# Side-chain replacements in a nanobody against a copper-binding protein

The target is a copper-binding protein from Betaproteobacteria, or possibly one domain of it. Its site is a methionine-rich loop and strand, together with a nearby glutamine and a patch of acidic and aromatic residues. All structures and binding effects described here are computed, and none has been measured.

Target sequence: MKSLLSALAAASLVLAFPAHSAEELSEGTVRKIDAPAQRVMVQHGPIKNLGMGPMTMMFKAKDAAMLKTIKEGDKVRFRVEDIGGEYTITRIEAAK

Starting nanobody: EVQLVESGGGLVQAGGSLRLSCVASGILVATSYLAWYRQPPGNERDWVATIDLVETNYADSVKGRFTVSRDNAKNTLYLQMNSLEPEDTATYYCWDVIRKIWGQGTLVTVSS

Predicted starting complex, target first:
């Protein structure tokens, strides 16, 4: 009796999916840059990671160099985090 | 020191209207970034509307039915809710966006 039914190729494929969590970015338009204060006013759509609806507000830039990569009127994609109780842009880039 | 106190909630029939109030102290409603959120029973708090210094924005689900306004003399933010639906049933909260201060909430129940 050689019919072994356990022909289970544990063909469980290796599903080594990279555990990649892409940082979610929000969208907006740069309205004003206050470089001395390290702040930028953005008219933005929803900010999902904060549960924040569309509005126009000033954000702190985490790095002053970020403000040199944008200009008023630019459409941007950006990330905001609540750092120490202050809404802070941690990433910002021009949108296509 | 900063306080937001909501009122005006209650039981209302579908299709009805309510006006919620958020009375502020320690800040000026006229120059503050304020929002309304709601928390349906058993769910997370959802954004409803924001009034900033430039514009007012509404969630799609309430657009055309809800209106935010300020009464600067009474230091009060209002939410006028018209054409209410059972899905609008929630505890409604006033929120100071910058200072991150919540009110205690006011319950709105919309019966069919």
């Amino acid at each position: 009796m050689k019919s072994l039914l356990s022909a289970l190729a544990a063909a469980s494929l290796v599903l080594a999916f990279p555990a990649h969590s892409a940082e979610e970015l929000s969208e907006g338009t740069v309205r004003k840059i206050d470089a001395p204060a390290q702040r930028v006013m953005v008219q933005h759509g929803p900010i999902k990671n904060l549960g924040m609806g569309p509005m126009t507000m000033m954000f702190k830039a985490k790095d002053a160099a970020m403000l040199k990569t944008i200009k008023e009127g630019d459409k941007v994609r950006f990330r905001v985090e609540d750092i120490g109780g202050e809404y802070t842009i941690t990433r910002i880039e021009a949108a296509k | 020191e900063v306080q937001l106190v909501e009122s005006g909630g209650g039981l209302v029939q579908a299709g009805g209207s309510l006006r919620l109030s958020c009375v502020a102290s320690g800040i000026l409603v006229a120059t503050s970034y304020l929002a309304w959120y709601r928390q349906p029973p058993g769910n997370e708090r959802d954004w409803v509307a924001t009034i900033d210094l430039v514009e007012t924005n509404y969630a799609d689900s309430v657009k055309g039915r809800f209106t935010v306004s300020r009464d600067n003399a009474k230091n009060t933010l209002y939410l006028q809710m018209n054409s209410l639906e059972p899905e609008d049933t929630a505890t409604y909260y006033c929120w100071d966006v910058i200072r991150k201060i919540w009110g205690q909430g006011t319950l709105v129940t919309v019966s069919s």

Residues are numbered sequentially along each chain, without an antibody numbering scheme. The nanobody's framework meets the target's Gly51–Pro54 loop, CDR1 and CDR2 lie against the strand that follows, and CDR3 reaches across to Tyr87. Each design makes one replacement in the parent sequence, meaning the best so far, and is compared with it.

Design 1. Changing lysine 100 to isoleucine in CDR3 gives a design that scores far below the starting sequence. Lys100 rests against target Asp82 and Tyr87 and hydrogen-bonds to the Gly85 backbone. Isoleucine, short and nonpolar, seems ill suited to this acidic patch, and no reliable binding pose emerges.

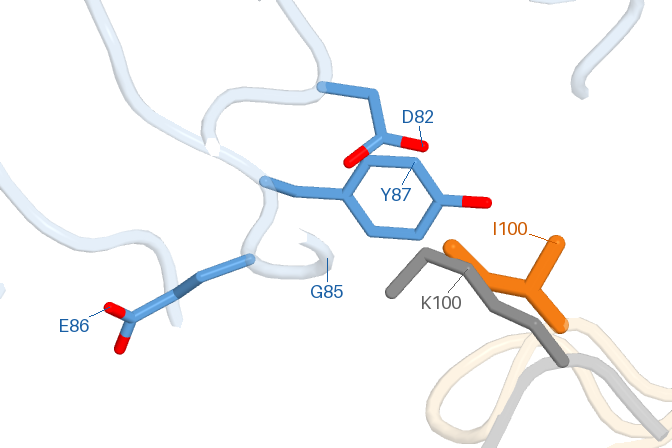
Lysine 100 to isoleucine near target Asp82, Gly85, Glu86 and Tyr87, with the old side chain gray, the new one orange and target residues blue. Throughout, dashed lines are the polar contacts of just the one model drawn; only those that persist from model to model count as bonds in the text.

Design 2. With aspartate 52 to tryptophan in CDR2, the nanobody underperforms badly in silico. Asp52 touches target Met55 and hydrogen-bonds to the Thr56 backbone. The variant cannot be placed with confidence, perhaps because the indole is too large to lie so close to the strand.

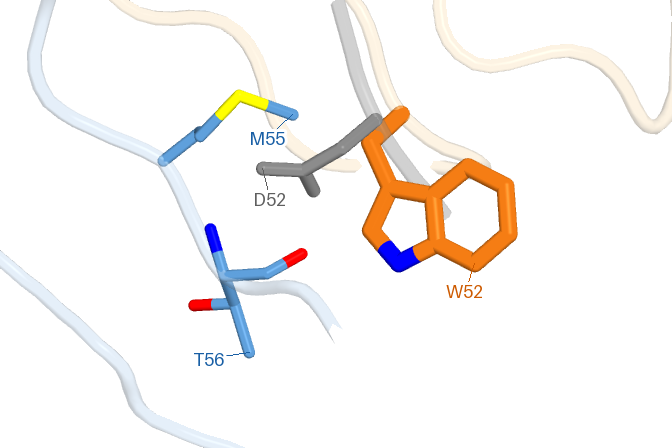
Aspartate 52 to tryptophan, overlaid on the parent's pose, with target Met55 and Thr56.

Design 3. The CDR1 replacement tyrosine 33 to alanine outperforms the parent sequence in silico. Tyr33 lies against target Met55 and Met57, whereas alanine only grazes Met55, and binder Glu55 now packs against target Gln43. Removing the ring may let CDR2 settle more closely. Ala33 is carried forward.

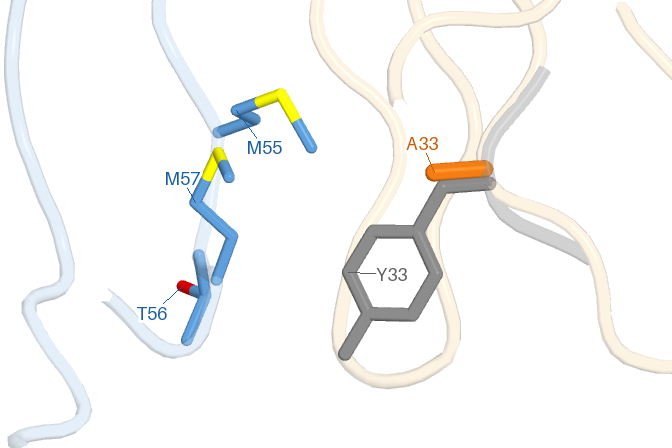
Tyrosine 33 to alanine beside target Met55, Thr56 and Met57.

Design 4. Threonine 50 to tryptophan, in CDR2, scores far below the parent sequence. Thr50 sits against target Met55, where the loop joins the strand. Tryptophan leaves the pose uncertain, which suggests there is little spare room.

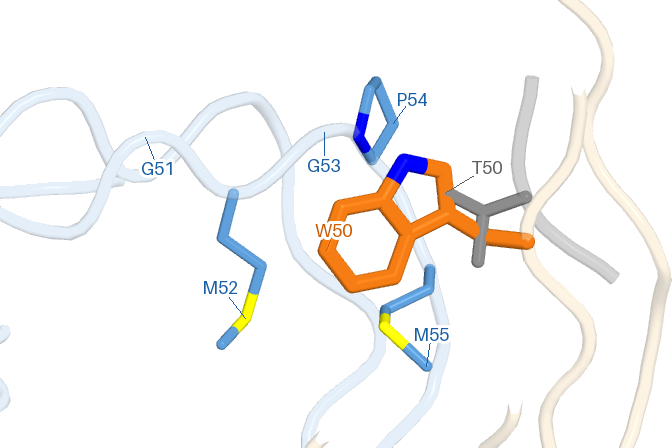
Threonine 50 to tryptophan beside target Gly51 through Met55.

Design 5. Replacing threonine 50 with valine also underperforms by a wide margin in silico. Valine keeps the contact with target Met55 and adds one with Gly53, so the contacts do not explain the drop. The two side chains are similar in shape, hinting that threonine's hydroxyl matters.

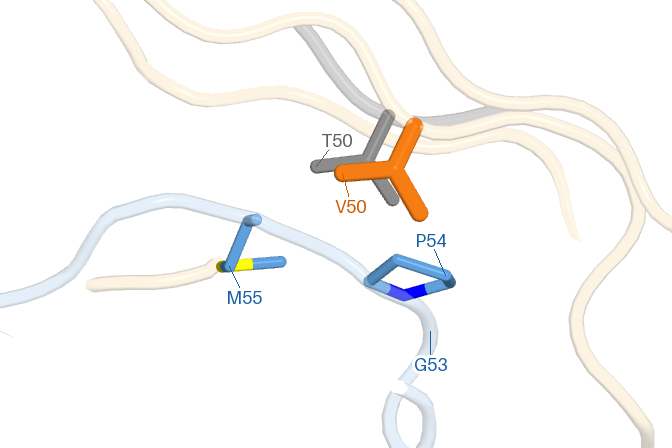
Threonine 50 to valine with target Gly53, Pro54 and Met55.

Design 6. A design with aspartate 52 to asparagine scores far below the parent sequence. The amide still bonds to the target's Thr56 backbone but leaves Met55. Binder Val54 loses target Thr56, and binder Glu55 gives up Gln43 while coming to rest on Met55. The carboxylate may help hold CDR2 in shape.

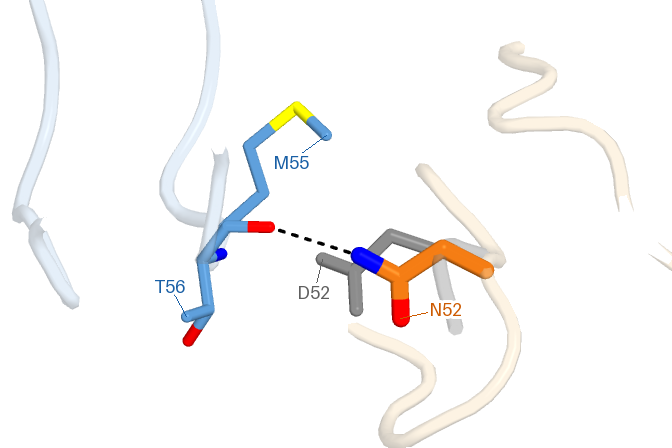
Aspartate 52 to asparagine next to target Met55 and Thr56.

Design 7. Lysine 100 to arginine underperforms the parent sequence in silico. In this parent, Lys100 also forms a salt bridge with target Asp82. Arginine keeps that bridge, the Gly85 hydrogen bond and the Tyr87 contact, but packs against Gly85 instead of Asp82. Its broader tip may fit less neatly.

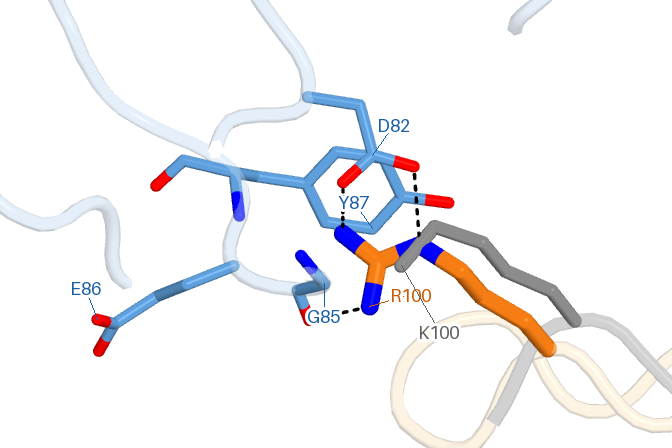
Arginine in place of lysine 100, with target Asp82, Gly85, Glu86 and Tyr87.

Design 8. When the replacement is lysine 100 to histidine, the design scores far below the parent sequence. No dependable pose is found. Shorter and mostly neutral, histidine probably cannot reproduce lysine's bonds to target Asp82 and Gly85.

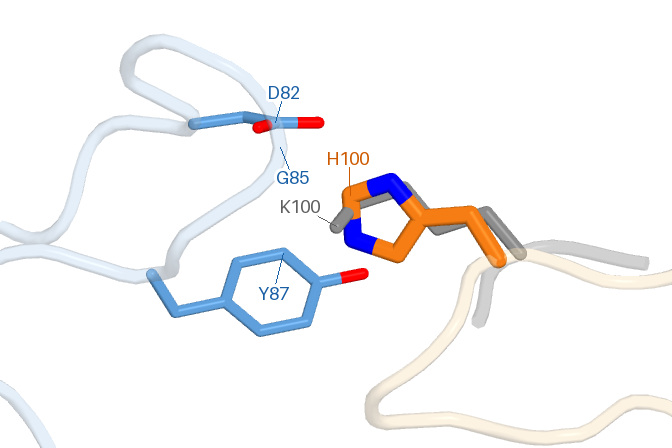
Lysine 100 to histidine near target Asp82, Gly85 and Tyr87.

Design 9. In CDR3, valine 97 to arginine underperforms heavily in silico. Val97 packs against target Met55 while its backbone hydrogen-bonds to Tyr87. The arginine variant has no convincing placement, plausibly because a long, charged side chain is poorly accommodated among the methionines.

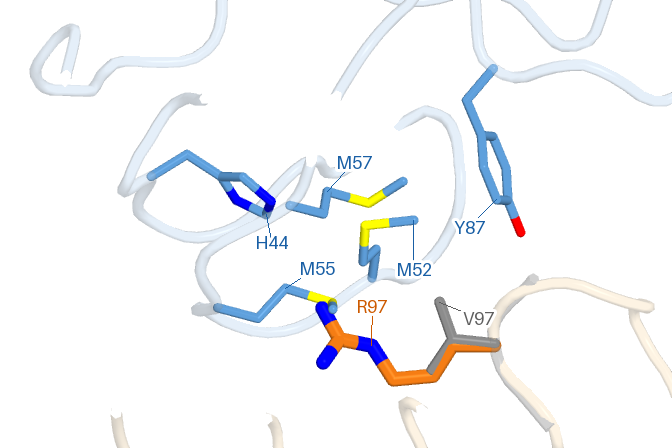
Valine 97 to arginine, superposed on the parent's pose, with target His44, Met52, Met55, Met57 and Tyr87.

Design 10. Lysine 100 to isoleucine, this time alongside Ala33, scores far below the parent sequence. Isoleucine can supply neither the salt bridge to target Asp82 nor the side-chain bond to Gly85, and the pose is again unresolved. The preference for lysine holds in both backgrounds.

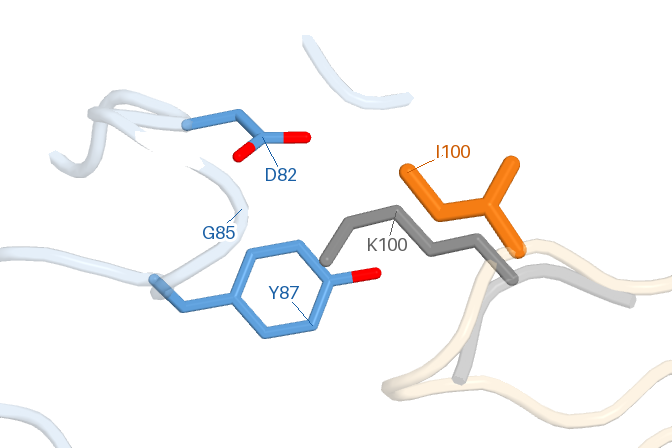
Lysine 100 to isoleucine, laid onto the parent's pose, with target Asp82, Gly85 and Tyr87.

Design 11. Exchanging valine 97 for serine makes the design underperform sharply in silico. Serine still touches target Met55, but the backbone bond to Tyr87 disappears, as does binder Asp52's contact with Met55. Binder Trp95 newly reaches Met55 and Tyr87, and binder Tyr37 bonds to the Gly53 backbone, without making up the loss. Valine's compact, nonpolar branch seems to seat CDR3.

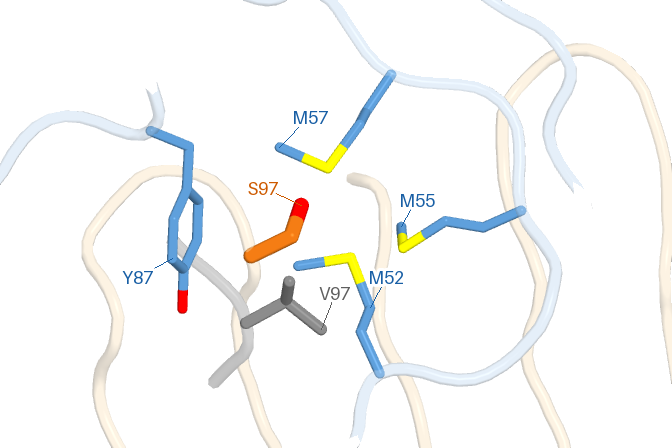
Valine 97 to serine among target Met52, Met55, Met57 and Tyr87.

Design 12. Glutamate 55 to histidine, in CDR2, scores far below the parent sequence. Binder Glu55 hydrogen-bonds to target Gln43 and Thr56. Histidine still leans on Gln43 but makes neither bond, so contact alone appears insufficient at this polar spot.

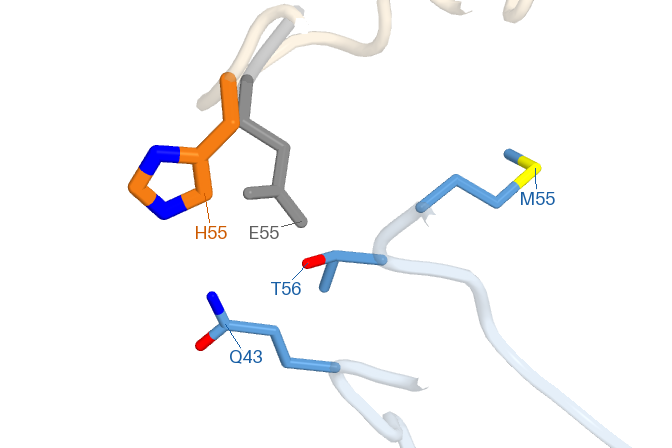
Glutamate 55 to histidine with target Gln43, Met55 and Thr56.

Design 13. The nanobody with alanine 33 to valine underperforms the parent sequence in silico. Valine, like alanine, only brushes target Met55. Meanwhile binder Asp52 stops packing on Met55, and binder Glu55 stops packing on Gln43. As with tyrosine, extra bulk here seems to disturb CDR2.

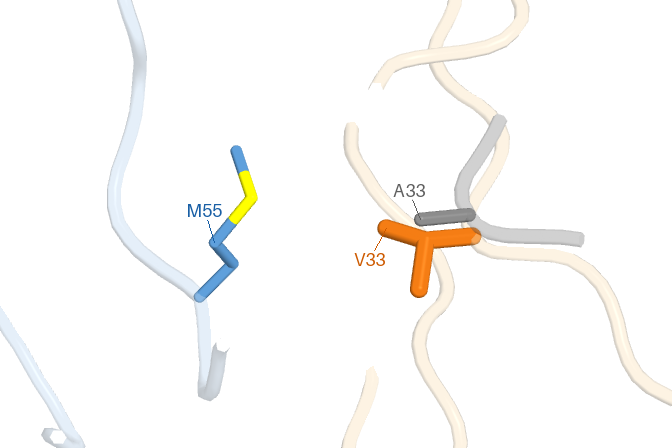
Alanine 33 to valine beside target Met55.

Design 14. Isoleucine 98 to tyrosine, in CDR3, scores above the parent sequence. Ile98 hardly reaches target Met57 and Tyr87, whereas tyrosine packs against Met57 and hydrogen-bonds to the Met58 backbone. Aromatic rings pair well with methionine, and both new contacts probably contribute. Tyr98 joins Ala33 in the parent sequence.

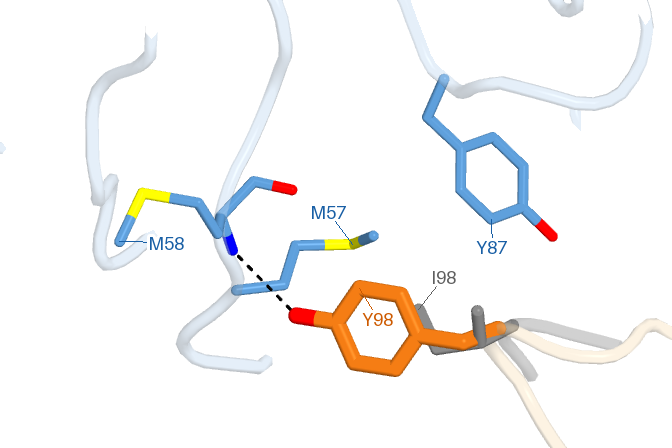
Isoleucine 98 to tyrosine with target Met57, Met58 and Tyr87.

Design 15. Substituting valine for aspartate 52 underperforms the new parent sequence in silico. Valine keeps the contact with target Met55 but neither packs on Thr56 nor bonds to its backbone. As with asparagine, binder Val54 loses Thr56 and binder Glu55 loses Gln43. Asparagine keeps the backbone bond yet costs more against its own parent, so aspartate's support of its neighbors may matter beyond that one bond.

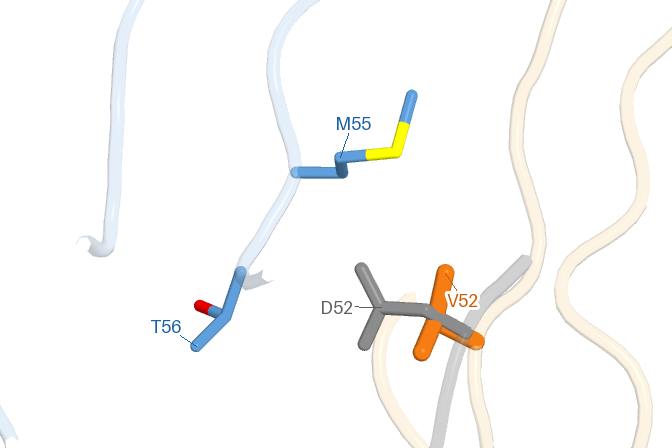
Aspartate 52 to valine alongside target Met55 and Thr56.

Design 16. With tyrosine 98 to aspartate, the design scores far below the parent sequence. Aspartate scarcely meets target Met57 and loses the bond to the Met58 backbone. It is probably too short, and its charge is a poor match for a methionine surface.

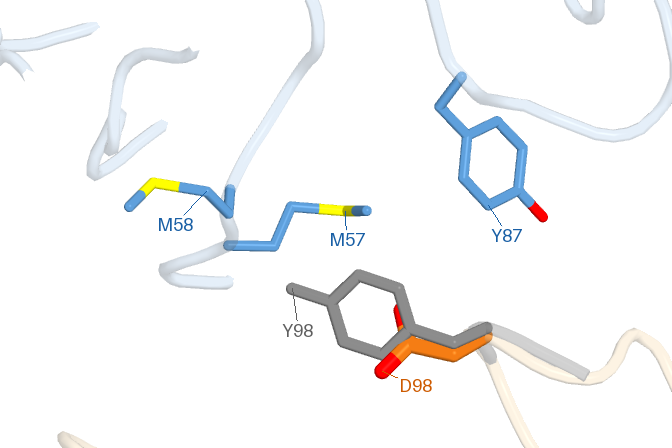
Tyrosine 98 to aspartate near target Met57, Met58 and Tyr87.

Design 17. Glutamate 55 to asparagine underperforms the parent sequence in silico. Here binder Glu55 bonds to target Gln43 and to Thr56, including its backbone, and packs on Gln43 and Met55. Asparagine makes only glancing contact with Gln43 and Thr56, and binder Asn57 loses its bond to the Pro54 backbone. Glutamate's reach and carboxylate together seem to sustain this network.

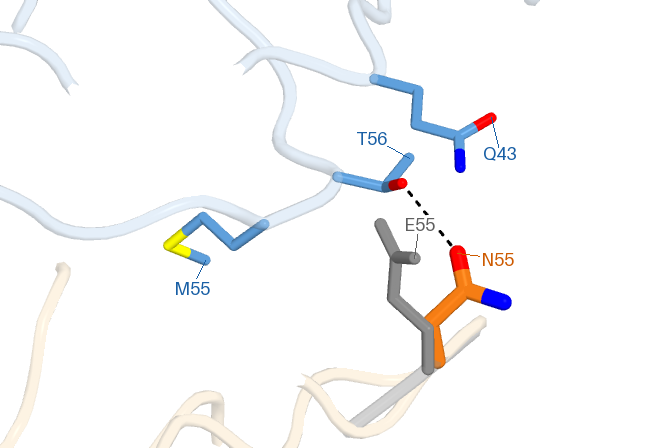
Glutamate 55 to asparagine facing target Gln43, Met55 and Thr56.

The best overall is design 14, which carries tyrosine 33 to alanine and isoleucine 98 to tyrosine. It scores far above the starting sequence, and its interface is predicted with confidence.

Final nanobody: EVQLVESGGGLVQAGGSLRLSCVASGILVATSALAWYRQPPGNERDWVATIDLVETNYADSVKGRFTVSRDNAKNTLYLQMNSLEPEDTATYYCWDVYRKIWGQGTLVTVSS

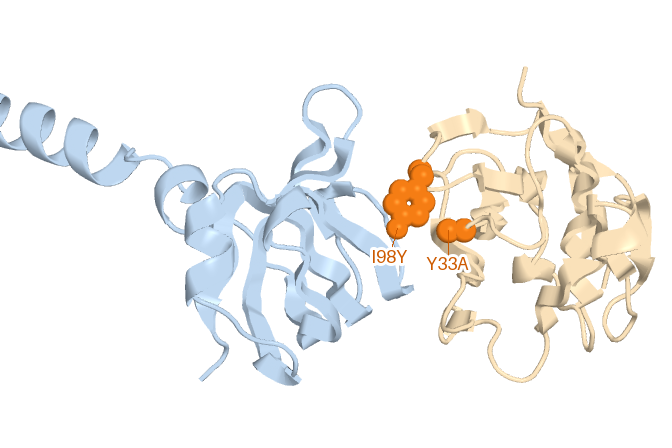
The final complex, with the target pale blue, the nanobody pale orange and the side chains that differ from the start as orange spheres.

The predictions favor a binder that covers the target's methionines without crowding them. That means compact Thr50 against Met55, nonpolar Val97 against Met55 and Met57, and aromatic Tyr98 reaching Met57 and the Met58 backbone, with a small alanine at binder position 33.

Around this core, the modelled interface prefers specific polar partners: Asp52 for the target's Thr56 backbone, Glu55 for Gln43 and Thr56, and Lys100 for Asp82 and the Gly85 backbone. Binder Tyr37, Trp47 and Asn57 hold the target's Gly51–Pro54 loop and Val54 touches Thr56, though none of these is varied.

The predictions argue against bulk at binder positions 33, 50 and 52, arginine or serine at 97, a short acid at 98, and loss of charge at 52, 55 or 100. Even close substitutes, such as valine for Thr50, asparagine for Asp52 and arginine for Lys100, are expected to weaken binding.